The target was acylphosphatase from Alphaproteobacteria.

Target sequence: MGRLSVLARISGRVQGVGYRDWCADEARKHGLTGWVRNRKDGLVEALFCGSQDAVEEMLEQARSGPRWANVDDIQTSPVLEPEEHETFERKPTV

Starting minibinder sequence: SNAGLTKAEIEAETLHKETLYMTRLHVKTDPLTDENIIKLARYIKRNLPYMTPELQKEMIKKSIEALKGKSADAAERFKKLFKEVMKEKQ

Modelled complex:
Amino acid sequence: MGRLSVLARISGRVQGVGYRDWCADEARKHGLTGWVRNRKDGLVEALFCGSQDAVEEMLEQARSGPRWANVDDIQTSPVLEPEEHETFERKPTV
Amino acid sequence: SNAGLTKAEIEAETLHKETLYMTRLHVKTDPLTDENIIKLARYIKRNLPYMTPELQKEMIKKSIEALKGKSADAAERFKKLFKEVMKEKQ
Repeated sequence: MGRLSVLARISGRVQGVGYRDWCADEARKHGLTGWVRNRKDGLVEALFCGSQDAVEEMLEQARSGPRWANVDDIQTSPVLEPEEHETFERKPTV
Repeated sequence: SNAGLTKAEIEAETLHKETLYMTRLHVKTDPLTDENIIKLARYIKRNLPYMTPELQKEMIKKSIEALKGKSADAAERFKKLFKEVMKEKQ
């Protein structure tokens, strides 16, 4: 029933360290749909869609990330008119 | 007695909780321009029909409280703009 979409912008040493693969695997374990991608400005950007509890748990895990990541900050914003996502996937760098 | 909630009541409470979460996040993260306040109001309007009358009143009250915490002016503009949004055909 309740399903929200939250966009996360993740800064730090988060590219080139396996963050996207880790993020997709972790999001799927929480039952989330959406996507993750690198941005050319150095951020990792992710859309997490699912229950509030799952999104909050995912964001907590995202503060750590994979072994070689160093997350400085996670900025979140709501997506109030989300598109449907059936899976969690990696998207091309933008 | 202390009867459990029906499925519909559980779903209404879940929707209320999640709509309020998104409202608070929007207020925290987006500039409180009239455009962004209208987007928030439309989001709330879309979800209200699936809430009980009590939850609808609480949703509106809590939205105003969240906005007032950032700006009394934004809270007043929300009251006006929400009334206009509620008149829109959907």

All structures, and every judgment of whether a substitution strengthened, weakened or preserved binding, were computed rather than measured.

## Step 1: E18M/L25V

The E18M/L25V variant was predicted to bind far less tightly than the starting design, which remained the running best. Binder E18 had rested against target L4 and Q52 and hydrogen-bonded to the Q52 backbone, while binder L25, also in helix 1, had covered target V6, S77 and P78. The variant could not be placed reliably. Methionine probably forfeited the hydrogen bond, and valine may have lacked leucine's reach.

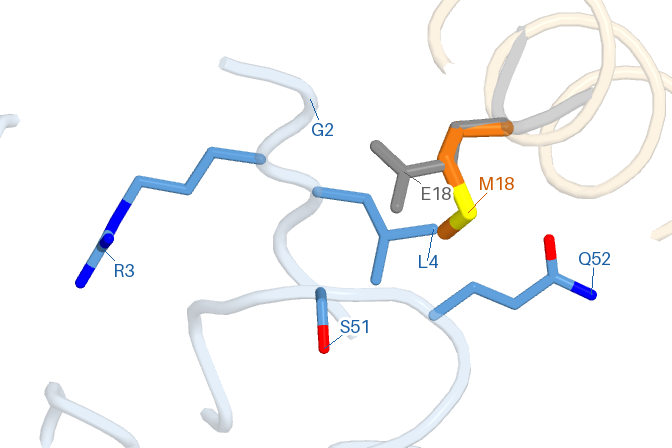
E18M laid onto the earlier pose near target L4 and Q52, with the old side chain gray, the new one orange and target residues blue. In every panel, a dashed line is a polar contact in that particular model; the text follows the consensus of the predictions, so the two can differ.

## Step 2: K39R/K89P

Variant K39R/K89P showed a gain in predicted affinity and became the running best. In binder helix 2, K39 had only grazed target L80, whereas R39 formed a salt bridge with target E81. Binder R46 also gained contact with target P82. Loop position 89 had no lasting target contact before or after, so the new charge pair was the likelier cause.

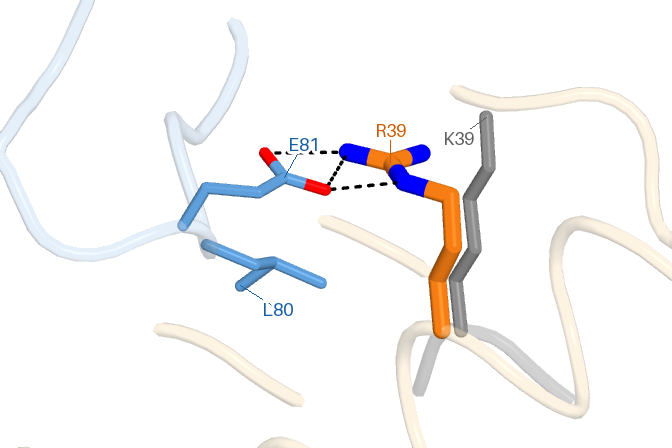
K39R beside target L80 and E81.

## Step 3: L25I/R39M

The L25I/R39M variant engaged the target far less strongly in the prediction than the running best did, and was set aside. No dependable complex emerged. Uncharged methionine could not keep the salt bridge to target E81, and isoleucine, which branches next to the backbone, may have fitted target V6, S77 and P78 poorly.

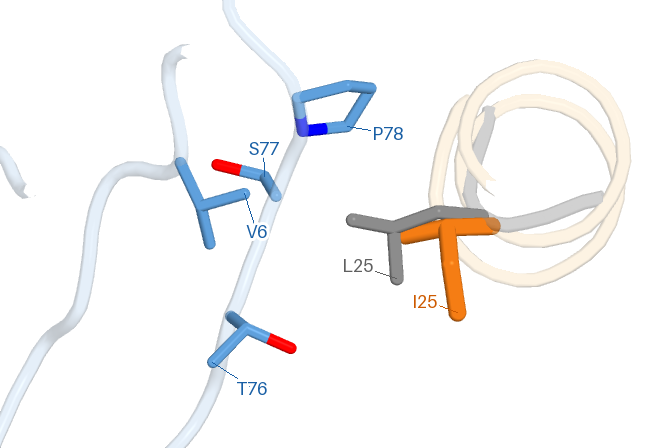
L25I laid onto the earlier pose near target V6, S77 and P78.

## Step 4: L25F/H26V

Predicted binding improved under L25F/H26V, and both substitutions were carried forward. Binder F25 kept the contacts with target V6, S77 and P78 and added T76, while V26, like the histidine, lay against target P78 and L80. Binder L40 now met target L80, although K17 lost target Q52 and its salt bridge to D53, and Y21 lost target E56. Broader nonpolar packing may have outweighed those losses.

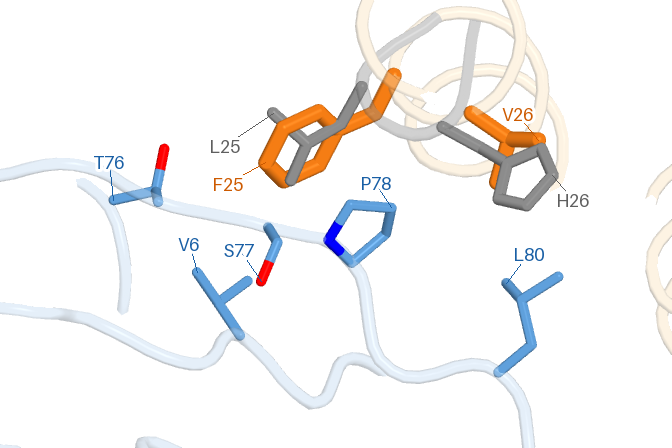
L25F/H26V with target V6, T76, S77, P78 and L80.

## Step 5: M22A/F25L

For M22A/F25L, the computed consequence for complex formation was a loss, and the running best stood. Binder M22 had spanned target L4, P78 and L80, which alanine scarcely reached. L25 kept target S77 and P78 but gave up V6 and T76. Thinner coverage of this largely hydrophobic surface was a plausible cause, despite a new contact between binder L15 and target G2.

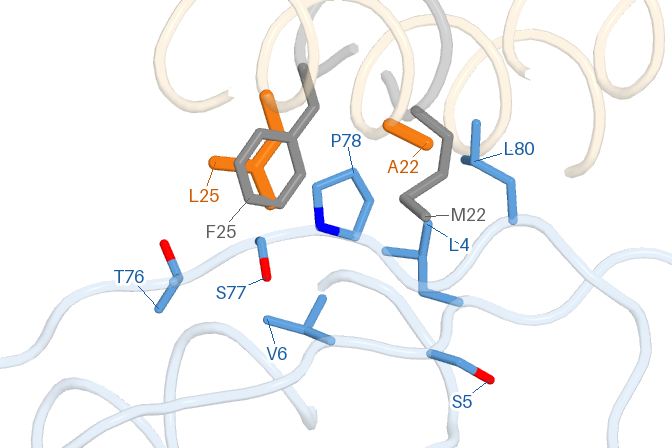
M22A/F25L with target L4, V6, T76, S77, P78 and L80.

## Step 6: E11Y/K17L/F25V/D30V

The E11Y/K17L/F25V/D30V variant was predicted to bind far less tightly than the running best and was dropped. Its position on the target was uncertain. Binder E11, K17 and loop residue D30 had made little or no contact, whereas F25 had covered target V6 and T76 through P78. As in step 1, valine at position 25 was suspect, though its effect was not isolated.

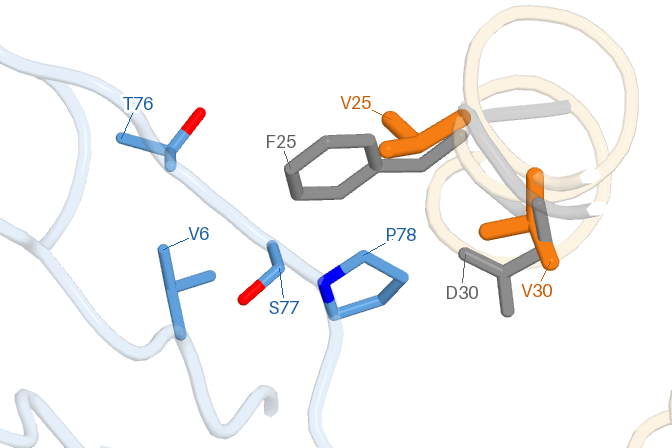
F25V and D30V near target V6, T76, S77 and P78.

## Step 7: Y21W/M22Q

Variant Y21W/M22Q showed a loss in predicted affinity and was not kept. Binder W21 retained target L4 and Q52, reached V6 and hydrogen-bonded to E56. Binder Q22 kept methionine's contacts and added hydrogen bonds to the backbone of target S5 and V79. These added contacts did not explain the loss, although burying polar groups can cost more in lost hydration than their hydrogen bonds repay.

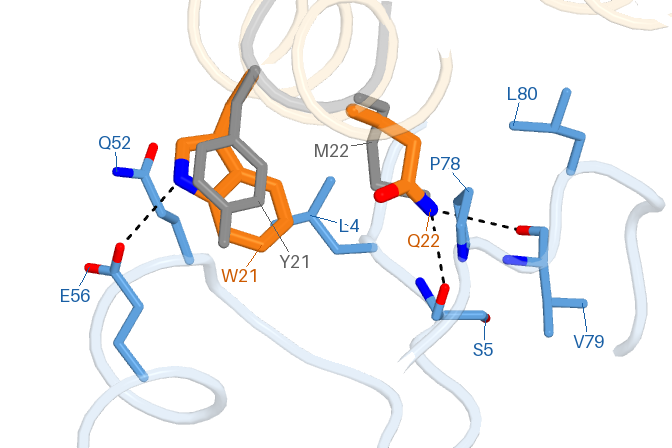
Y21W/M22Q with target L4, S5, Q52, E56 and V79.

## Step 8: F25L/Y50D

In the model, the F25L/Y50D variant engaged the target about as strongly as the running best, which was retained. L25 held target V6, S77 and P78 but not T76, and binder position 50 made no steady contact. Binder Y21 regained target E56, while L40 lost target L80. Leucine thus seemed adequate at position 25, pointing to M22A as the likelier liability in step 5.

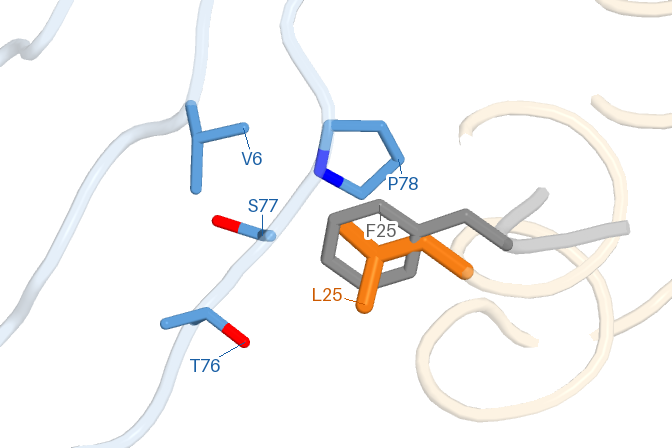
F25L against target V6, T76, S77 and P78.

## Step 9: Y21L/T29I

Predicted binding was severely impaired under Y21L/T29I, and neither substitution was adopted. No trustworthy bound arrangement was found. In binder helix 1, Y21 had lain against target L4 and Q52, whereas T29 had only brushed target P78. Losing the broad aromatic ring may have mattered most, but a poor fit of isoleucine could not be excluded.

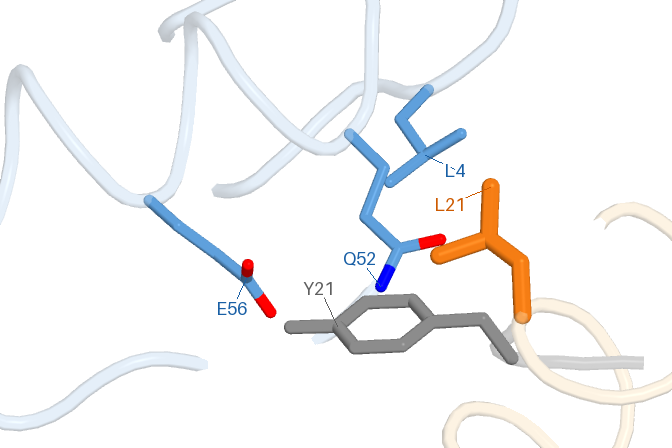
Y21L laid onto the earlier pose near target L4, Q52 and E56.

## Step 10: M22A/F25L/V26F/T29S

The computed effect of M22A/F25L/V26F/T29S on complex formation was a gain, making this the running best. Binder A22 only skimmed target L4 and P78, but L25 kept all of phenylalanine's partners and F26 covered target P78 and L80. S29 settled against target S77, and binder Y21 regained target E56.

M22A/F25L alone had fared worse in step 5, so V26F and T29S together accounted for the reversal. The larger ring at position 26 may have replaced packing once supplied by M22.

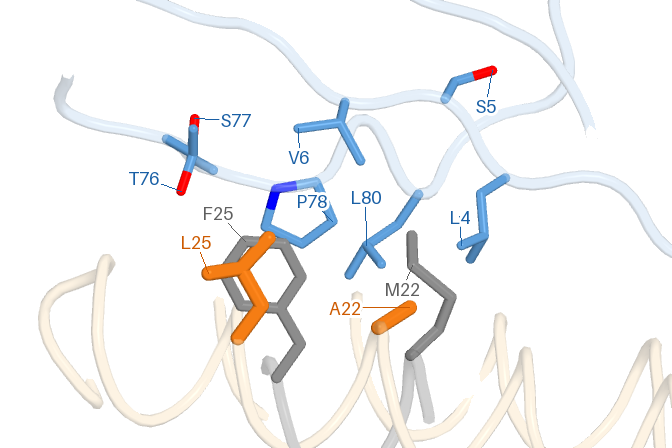
M22A and F25L with target L4, V6, T76, S77, P78 and L80.

## Step 11: E18Q/Y21W/S29T/R39K

The E18Q/Y21W/S29T/R39K variant was predicted to bind far less tightly than the running best and was discarded. Binder Q18 added a hydrogen bond to the target G2 backbone, and W21 made one to target E56. However, K39 lost the salt bridge to target E81, T29 loosened from target S77, and binder L25 lost target V6, which W21 now touched. These losses probably outweighed the new bonds.

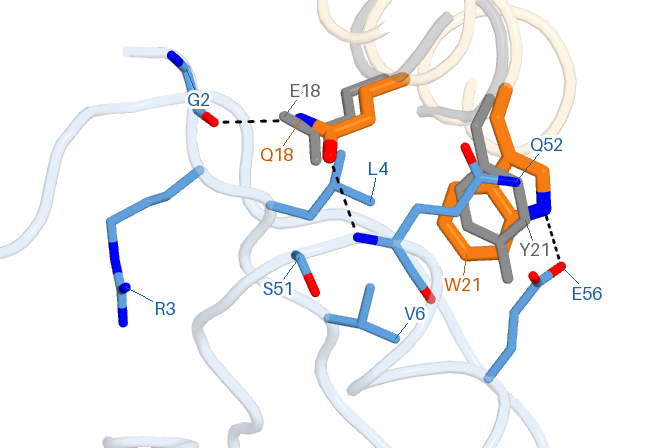
E18Q and Y21W with target G2, L4, V6, Q52 and E56.

## Step 12: E11N/R39K

Variant E11N/R39K lost predicted affinity, leaving the running best unchanged. Binder E11 had only grazed target M1, so N11 gave up little. K39 no longer paired with target E81. Because lysine kept the positive charge, the result suggested that arginine's longer reach and broad guanidinium group mattered here.

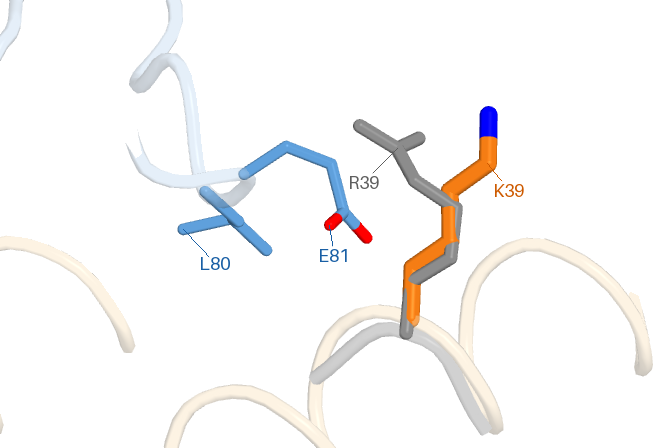
R39K beside target L80 and E81.

## Step 13: F26G/L40F

The F26G/L40F variant was modelled as engaging the target far less strongly than the running best and was rejected. It could not be positioned with confidence. Glycine removed the side chain covering target P78 and L80 and may have destabilized binder helix 1. In helix 2, the bulkier F40 may have crowded target L80, where leucine had fitted.

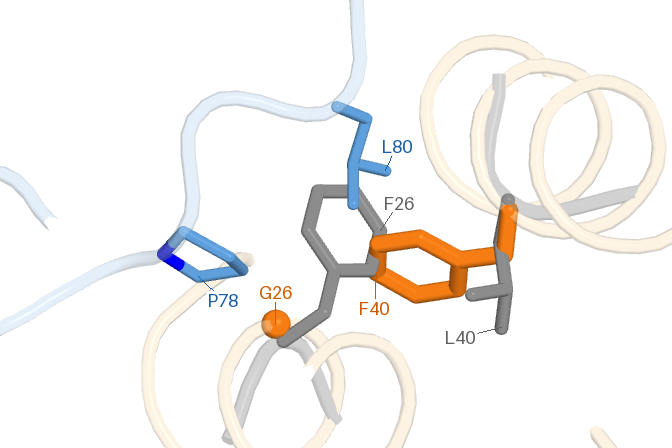
F26G/L40F laid onto the earlier pose near target P78 and L80.

## Step 14: Y21W/A22Q

Predicted binding was impaired under Y21W/A22Q, so the running best stood. Binder W21 kept tyrosine's partners, added target V6 and hydrogen-bonded to E56. Binder Q22 lay against target L4 and P78 and bonded to the S5 backbone. As in step 7, the contacts did not account for the decline, and the two substitutions could not be separated.

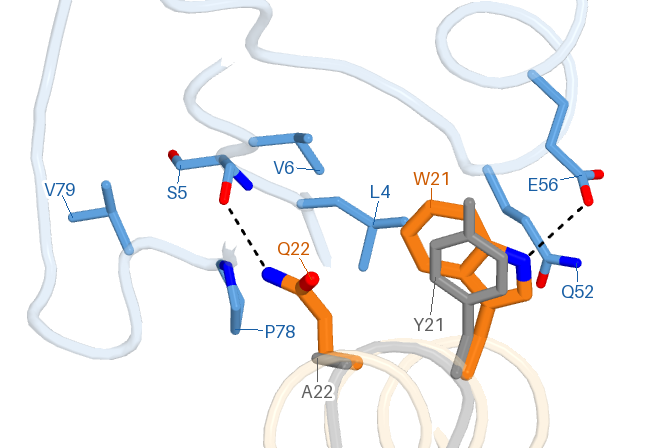
Y21W/A22Q with target L4, S5, V6, E56 and P78.

## Step 15: A3E/F26H

A3E/F26H made essentially no difference to computed complex formation and was not carried forward. Binder loop position 3 had no lasting target contact, and H26 covered target P78 and L80 as phenylalanine had. A flat ring apparently served here even when it was more polar.

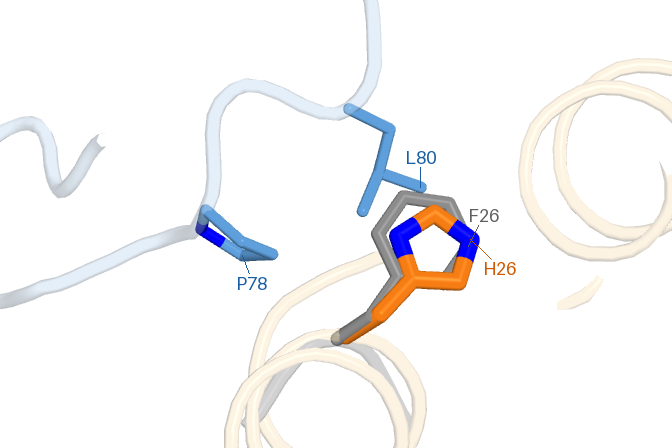
F26H against target P78 and L80.

## Step 16: T14V/Y21N/S29Q/Y43I

The T14V/Y21N/S29Q/Y43I variant was predicted to bind far less tightly than the running best and was not kept. No reliable complex was obtained. Binder T14 had made no steady contact, but Y21 had met target L4, Q52 and E56, S29 had met target S77, and Y43 had met target L80. Removing both rings probably thinned the packing, and glutamine may have been too long at position 29.

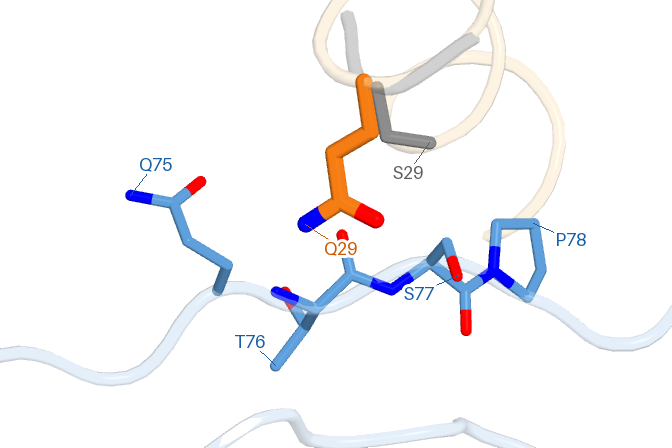
S29Q laid onto the earlier pose near target Q75, T76, S77 and P78.

## The best design and what the target favored

The best design came from step 10. It differed from the start by M22A/H26F/T29S/K39R/K89P and was predicted to bind far better, with a confidently modelled interface.

Final sequence: SNAGLTKAEIEAETLHKETLYATRLFVKSDPLTDENIIRLARYIKRNLPYMTPELQKEMIKKSIEALKGKSADAAERFKKLFKEVMKEPQ

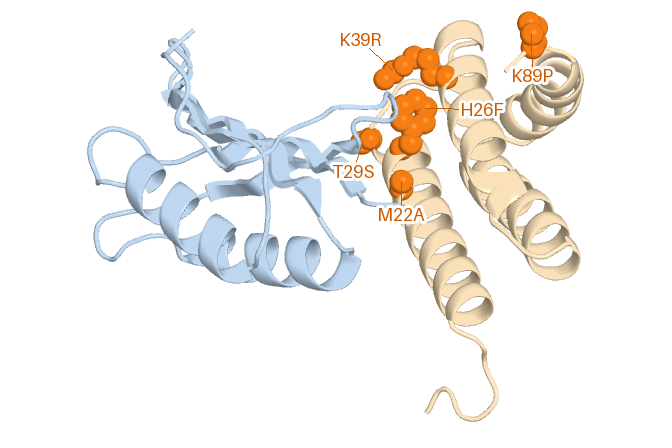
The final complex, with the target pale blue, the binder pale orange and side chains that differ from the start as orange spheres.

On binder helix 1, the predictions favored keeping E18, hydrogen-bonded to the target Q52 backbone, and Y21, spread across target L4, Q52 and E56. Position 25 suited leucine or phenylalanine over target V6 and T76 through P78. Position 26 accepted phenylalanine, histidine or valine against target P78 and L80. Alanine at position 22 was favored only alongside a ring at 26 and serine at 29. On helix 2, the favored arrangement paired R39 with target E81, set L40 and Y43 against target L80, and let R46 hydrogen-bond to the L80 backbone.

The predictions disfavored variants with valine or isoleucine at binder position 25, tryptophan, leucine or asparagine at 21, glutamine at 22, glycine at 26, or lysine or methionine at 39, although each came with other substitutions. Overall, they favored well-fitted nonpolar packing flanked by an arginine salt bridge over additional hydrogen bonds within the interface.